Designing a nanobody against acyl carrier protein

The target is a bacterial acyl carrier protein, a member of a family of small proteins that ferry growing acyl chains between enzymes. Its sequence, which may be one domain of the full protein, is: MSLDIEAVVVSAIATQKQLDTASIKRESRLQDLGVSSLDAITIVYEVEEAFDVEIPNAELEKLETVGDIVDGIGNLLADK

The site considered here is mostly helical, with some adjoining loop, and mixes acidic and hydrophobic side chains.

The binder is a nanobody with three variable loops, CDR1 to CDR3, and it starts as: QVQLVESGGALVQPGGSLRLSCAASGFTVSNNYMRWYRQAPGKEREWVATILPSGDLTAYEDSVKGRFTISRDDARNTVYLQMNSLKPEDTAVYYCAKVLRRFRGGPRRYSWGQGTQVTVSS

Structure prediction before any mutation:
Amino acid sequence: MSLDIEAVVVSAIATQKQLDTASIKRESRLQDLGVSSLDAITIVYEVEEAFDVEIPNAELEKLETVGDIVDGIGNLLADK
Amino acid sequence: QVQLVESGGALVQPGGSLRLSCAASGFTVSNNYMRWYRQAPGKEREWVATILPSGDLTAYEDSVKGRFTISRDDARNTVYLQMNSLKPEDTAVYYCAKVLRRFRGGPRRYSWGQGTQVTVSS
């Protein structure tokens, strides 16, 4: 579960920001990767559609790292 | 007019393999989120796999991960589900779906195919 999720999240970020996937770690801060609020909305949407889930808007405001996105999706899938 | 036509469902023994096809018309599969769902008797339809417009990116429900592979052939406008190591619990009608574009937070809507029956039984 988590490895699949991480791969999707990392790929979505890498595509949006034109980064090398190897440079993106769970602990990487979205701000440090240059991910703007608009970038984050696009990235989250792609990940949500990949896994057929939706992160509540209140939880979106708490996302600071790549790992936060991965963990958020994992929690939603566990609750299905 | 959007159409999705699934095929390839069959009766197979446990441990067997099967490849499902979803021929699409009226839209381009590579521009869309395409998914497989399945519905076992007496159960709700459940998500199985997604292939994203970006080509190589795929996602799977836990129980099929490592056994099923979603793919597509852009030239034939067709999506596939390769199913290996089949188990009796994989018995279901399998549906191909096109995810309709939406604003985030809006209702999810789909275009569905008619389904193809997969039965895994000794």

Residues are numbered sequentially along each chain, not by an antibody scheme. All structures and binding effects described here are computed, not measured. Each design mutates the running best, initially the starting nanobody, which the model cannot place reliably on the target.

1. What does Tyr33Pro + Thr50Ile do in the binder's CDR1 and CDR2, where neither old residue has known contacts? Result: Predicted affinity decreases, and the pair is dropped. The binder's position stays uncertain. Proline may distort the loop and isoleucine removes a hydroxyl, but the two effects cannot be separated.

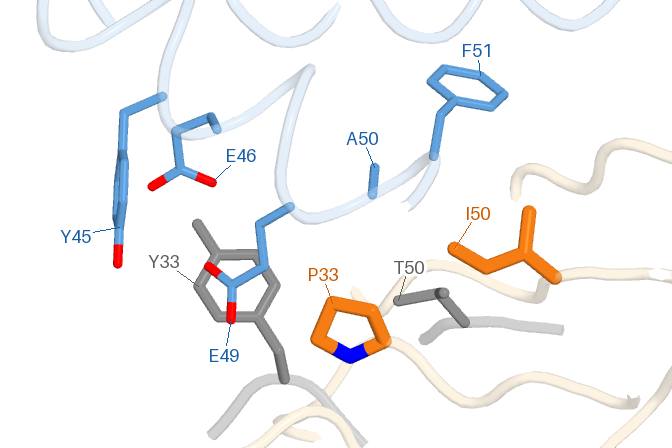
Thr50Ile + Tyr33Pro is shown with old side chains in gray, new ones in orange, and target Tyr45, Glu46, Glu49, Ala50 and Phe51 in blue. Only one of the repeated predictions is pictured each time, with dashes for its possible hydrogen bonds; the text goes by what most predictions agree on, which may be fewer bonds.

2. How does Arg35His + Ala59Leu fare, changing CDR1 and CDR2 residues with no established partners? Result: This design is less likely to bind, by the model, and is set aside. No dependable pose emerges. Trading arginine for the mostly neutral histidine may reduce attraction to an acidic target, though the bulkier leucine could also matter.

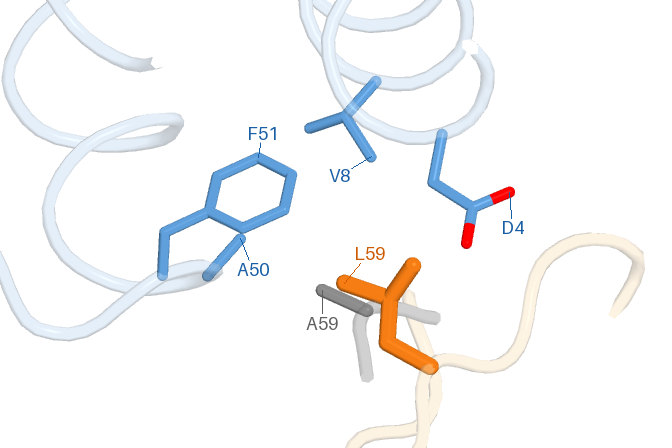
Ala59Leu is shown with target Asp4, Val8, Ala50 and Phe51.

3. What follows from Tyr33Val + Gly105Tyr, which removes an aromatic ring from CDR1 and adds one to CDR3? Result: Predicted affinity is about unchanged, and the start remains the running best. Contacts cannot be assigned before or after, so the mutations could be neutral or could offset each other.

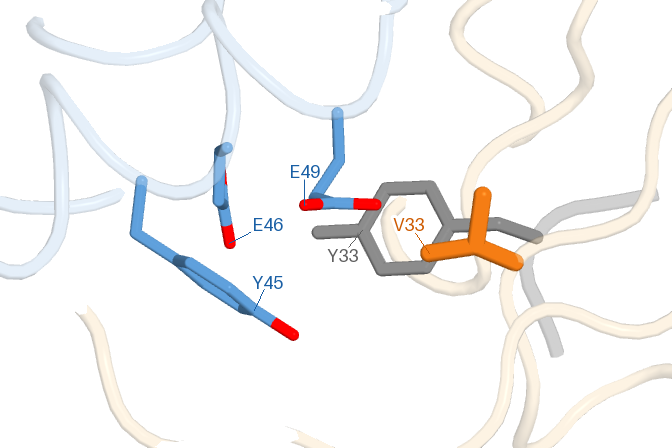
Tyr33Val appears with target Tyr45, Glu46 and Glu49.

4. What does Arg35Ile do alone, making a charged CDR1 position with unknown contacts hydrophobic? Result: It is predicted to weaken binding and is not kept. The pose is still unresolved, but this single mutation suggests that positive charge at binder position 35 suits the acidic target.

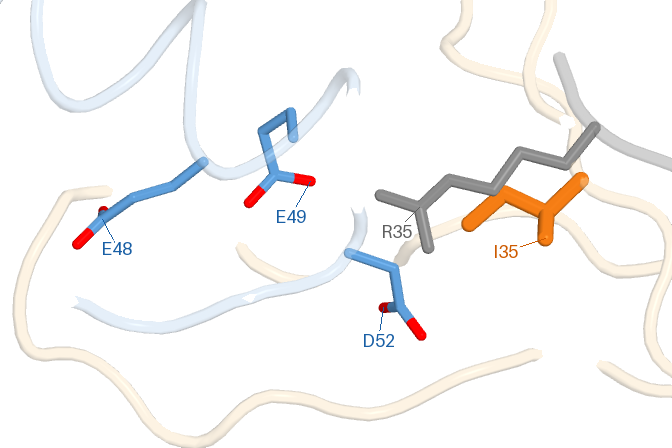
Arg35Ile is drawn with target Glu48, Glu49 and Asp52.

5. What about Arg104Tyr + Gly105Tyr, which puts neighboring rings at CDR3 positions with no assigned contacts? Result: The pair is predicted to diminish binding and is discarded. There is no trustworthy pose to explain why, although lost charge or the loss of glycine's flexibility could contribute.

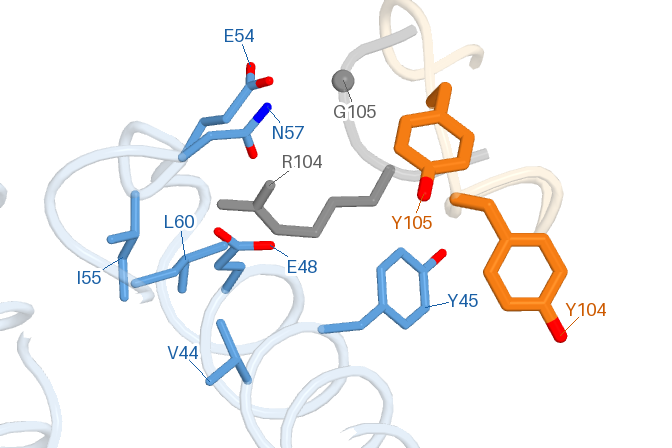
Arg104Tyr + Gly105Tyr is shown with target residues including Val44, Tyr45, Glu48 and Asn57.

6. How does the still unplaced binder respond to Arg35Glu + Arg104Lys, in CDR1 and CDR3? Result: Predicted affinity decreases, so the start stands. Contacts remain unknown. Lysine preserves a positive charge whereas glutamate reverses one, making position 35 the likelier cause in light of design 4.

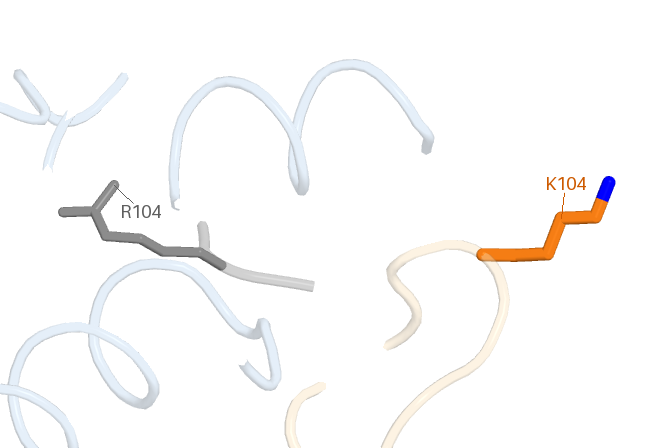
Arg104Lys is shown with the old binder laid onto the new pose and no target residue close enough to draw.

7. What happens with Arg104Phe + Gly105Leu, a hydrophobic pair replacing CDR3 residues of unknown role? Result: The model rates this design less likely to bind, and it is dropped. It too lacks a reliable pose. As in design 5, the loop may miss its charge, its flexibility or both.

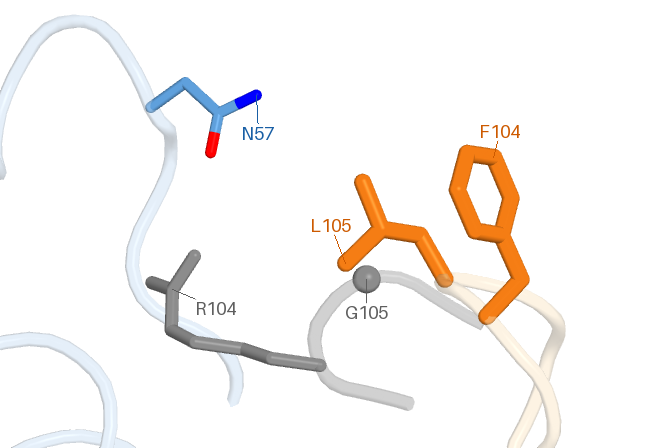
Arg104Phe + Gly105Leu appears with target Asn57, the old binder overlaid on the new pose.

8. What comes of Arg35Asn + Arg108Leu, neutralizing CDR1 and CDR3 arginines whose partners are undetermined? Result: The mutations are predicted to weaken binding, and neither is retained. Placement stays doubtful, but the outcome fits the idea that removing positive charge reduces attraction to this target.

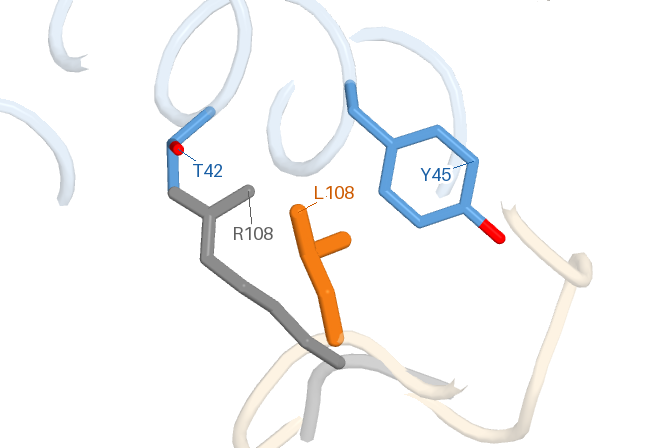
Arg108Leu appears with target Thr42 and Tyr45, the old binder overlaid on the new pose.

9. What is the effect of Leu57Asn + Arg102His, at CDR2 and CDR3 positions with no defined contacts? Result: Predicted affinity stays about level, and the running best is unchanged. Binder Asn57 hydrogen-bonds to target Ser11, while His102 grazes target Tyr45 and Glu49. These contacts apparently bring little net benefit.

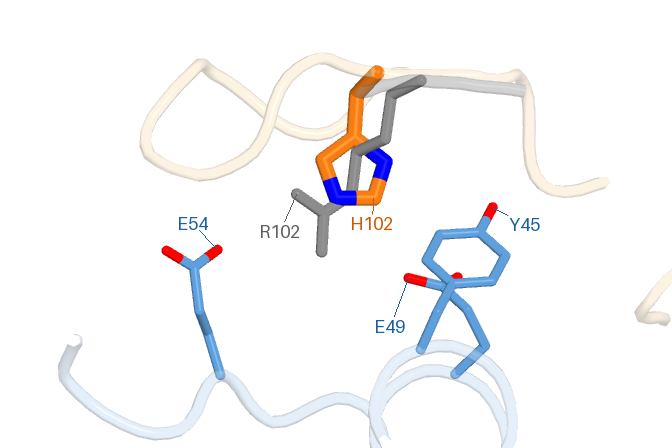
Arg102His is drawn with target Tyr45, Glu49 and Glu54.

10. How does Thr58Ala + Leu100Asp fare, again changing CDR2 and CDR3 residues without known partners? Result: It is predicted to boost binding and becomes the running best. The binder now has a defined pose, in which Ala58 only brushes target Asp4 and Val8, and Asp100 makes no lasting contact. These contacts do not explain the gain, which may arise indirectly through loop shape.

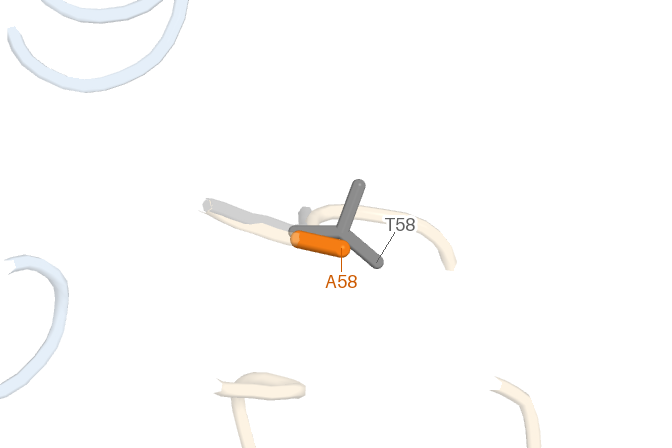
Thr58Ala is shown with no target residue near enough to draw.

11. What does Asn32Tyr + Tyr33Phe do in CDR1, where Asn32 has no regular partner and Tyr33 lies against target Glu46 and Glu49, hydrogen-bonding to Glu46? Result: Predicted affinity increases, and both mutations are carried forward. Tyr32 also lacks a regular partner. Phe33 gives up the hydrogen bond but rests against target Glu46, Glu49 and Ala50. Elsewhere, binder Trp47 meets target Leu77, and binder Arg101 gains a backbone hydrogen bond to target Tyr45 and a salt bridge with Glu49. Removing the hydroxyl may let the ring settle better, though neither mutation is tested alone.

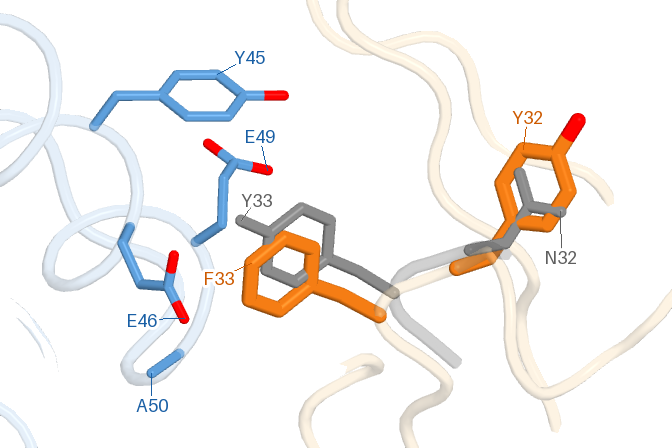
Asn32Tyr + Tyr33Phe is shown with target Tyr45, Glu46, Glu49 and Ala50.

12. What about Ser54His + Leu57Phe in CDR2, where Ser54 has no persistent contact and Leu57 sits against target Ala7 and Val8? Result: The pair is predicted to weaken binding greatly and is rejected. The model can no longer place the binder reliably. Phenylalanine may be too bulky for the spot leucine fills, or histidine may disturb the loop.

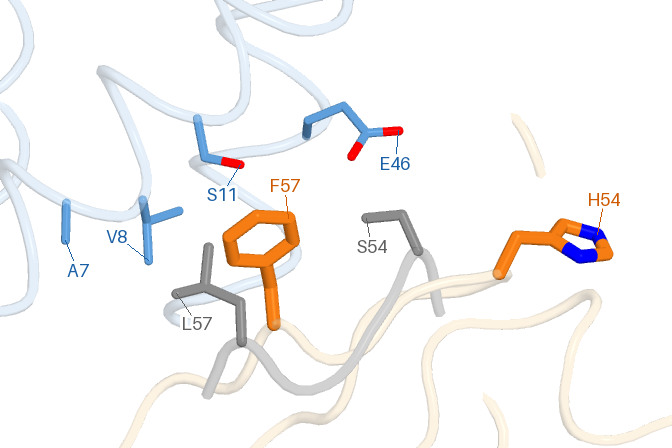
Ser54His + Leu57Phe is drawn with target Ala7, Val8, Ser11 and Glu46.

13. What follows from Arg108Tyr + Tyr110Trp in CDR3? Binder Arg108 lies against target Glu49, forms a salt bridge with it and hydrogen-bonds to the backbone of target Val53, while Tyr110 hydrogen-bonds to target Asp52. Result: This design is less likely to bind, by the model, and is not kept. Tyr108 touches and hydrogen-bonds to Glu49, Trp110 finds no stable partner, and binder Arg104 loses its packing against target Ile41. Losing a charge pair may contribute, but either mutation could be responsible.

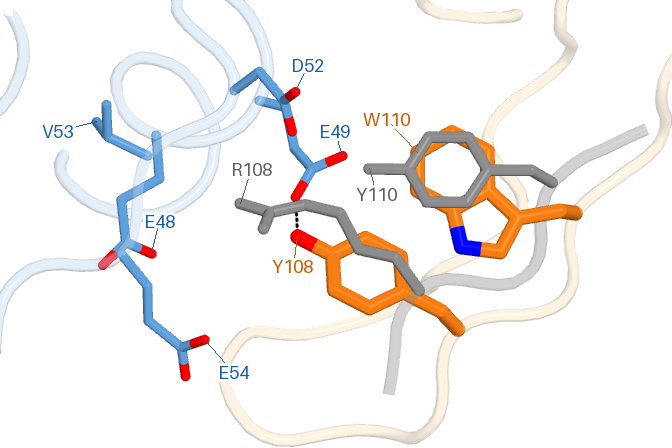
Arg108Tyr + Tyr110Trp appears with target Glu48, Glu49, Asp52, Val53 and Glu54.

14. What does Arg35Lys do in CDR1, where the arginine forms salt bridges with target Glu49 and Asp52, hydrogen-bonds to the Glu49 backbone and leans on Asp52? Result: It is predicted to strengthen binding and joins the running best. Lys35 keeps those polar interactions but leans on Glu49 instead. Binder Val99 also reaches Glu49, while binder Trp47 and Arg101 lose their packing against target Leu77 and Tyr45, respectively. Lysine's more compact charged group probably fits this acidic patch better.

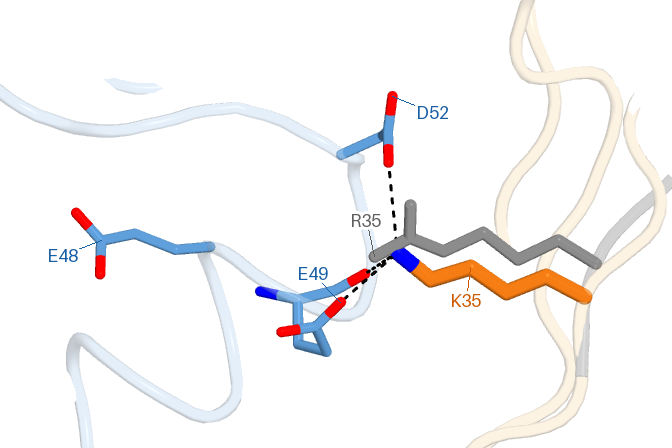
Arg35Lys is shown with target Glu48, Glu49 and Asp52.

15. How does Lys35Arg + Thr50Met fare, given that Lys35 pairs with target Glu49 and Asp52, and CDR2's Thr50 touches target Ala50 and hydrogen-bonds to its backbone? Result: Predicted affinity decreases sharply, and the pair is discarded. The pose becomes unreliable. Arginine at 35 is compatible with a defined pose in design 11, so suspicion falls mainly on methionine, which is longer than threonine and lacks its hydroxyl, although it is not tested alone.

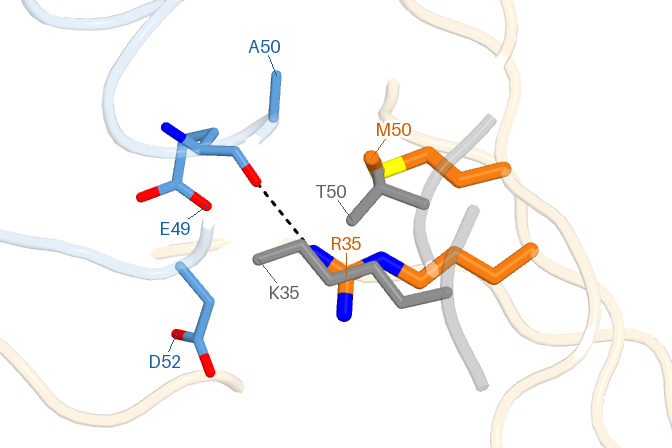
Lys35Arg + Thr50Met is drawn with target Glu49, Ala50 and Asp52.

16. What comes of Arg102Leu + Tyr110His in CDR3, where Arg102 skims target Tyr45 and Tyr110 now hydrogen-bonds to target Glu49? Result: The pair is predicted to boost binding and is kept. Leu102 likewise only skims Tyr45, and His110 holds no consistent contact. Binder Phe33 and Arg101 gain packing against Tyr45, while binder Val99 leaves Glu49 and Arg108 loses its contacts with target Asp52 and Val53. The mutated residues' own contacts do not explain the gain, so the loops may be settling better around Tyr45.

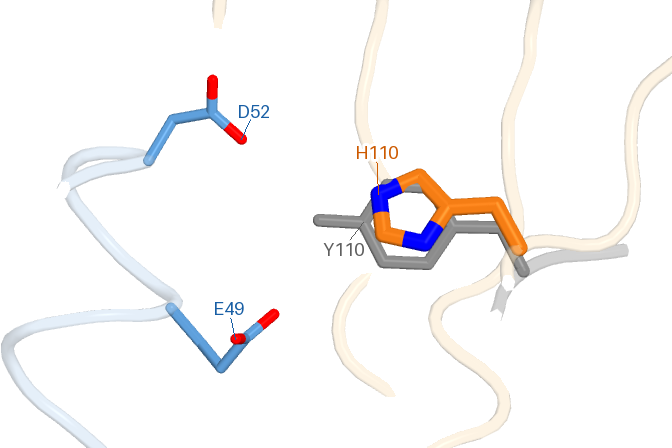
Tyr110His appears with target Glu49 and Asp52.

The overall best is design 16, which carries Asn32Tyr + Tyr33Phe + Arg35Lys + Thr58Ala + Leu100Asp + Arg102Leu + Tyr110His. By the model, it is far more likely to bind than the start, and its interface is predicted with confidence. Its sequence is: QVQLVESGGALVQPGGSLRLSCAASGFTVSNYFMKWYRQAPGKEREWVATILPSGDLAAYEDSVKGRFTISRDDARNTVYLQMNSLKPEDTAVYYCAKVDRLFRGGPRRHSWGQGTQVTVSS

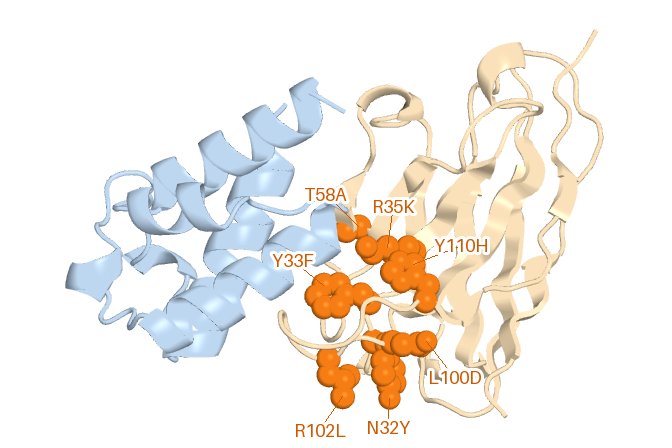
The whole final complex is shown with the target in pale blue, the binder in pale orange and side chains that differ from the start as orange spheres.

What does this target want from a binder? The predictions favor well-placed positive side chains: binder Lys35 at target Glu49 and Asp52, Arg101 at Glu49, Arg104 at Glu48, and framework Lys65 at Asp4. Arg104 also lies along target Ile41, Val44 and Tyr45 and hydrogen-bonds to Asn57 and the Ile55 backbone. Placement seems to matter more than net charge, since designs 10 and 16 both make the binder less positive.

They also favor hydrophobic packing around these charges, with binder Phe33 over target Tyr45, Glu46, Glu49 and Ala50, binder Leu52 and Leu57 on target Val8, and binder Trp47 and Ala59 on target Phe51. Hydroxyl-bearing residues complete the interface, with binder Thr50 hydrogen-bonding to the target's Ala50 backbone and binder Tyr37 to Asp52.

The predictions argue against a neutral or acidic residue at binder position 35. Less certainly, because the evidence comes from paired mutations, they disfavor larger hydrophobic residues at 50, added rings at 54 and 57, and replacing Arg104 or Arg108.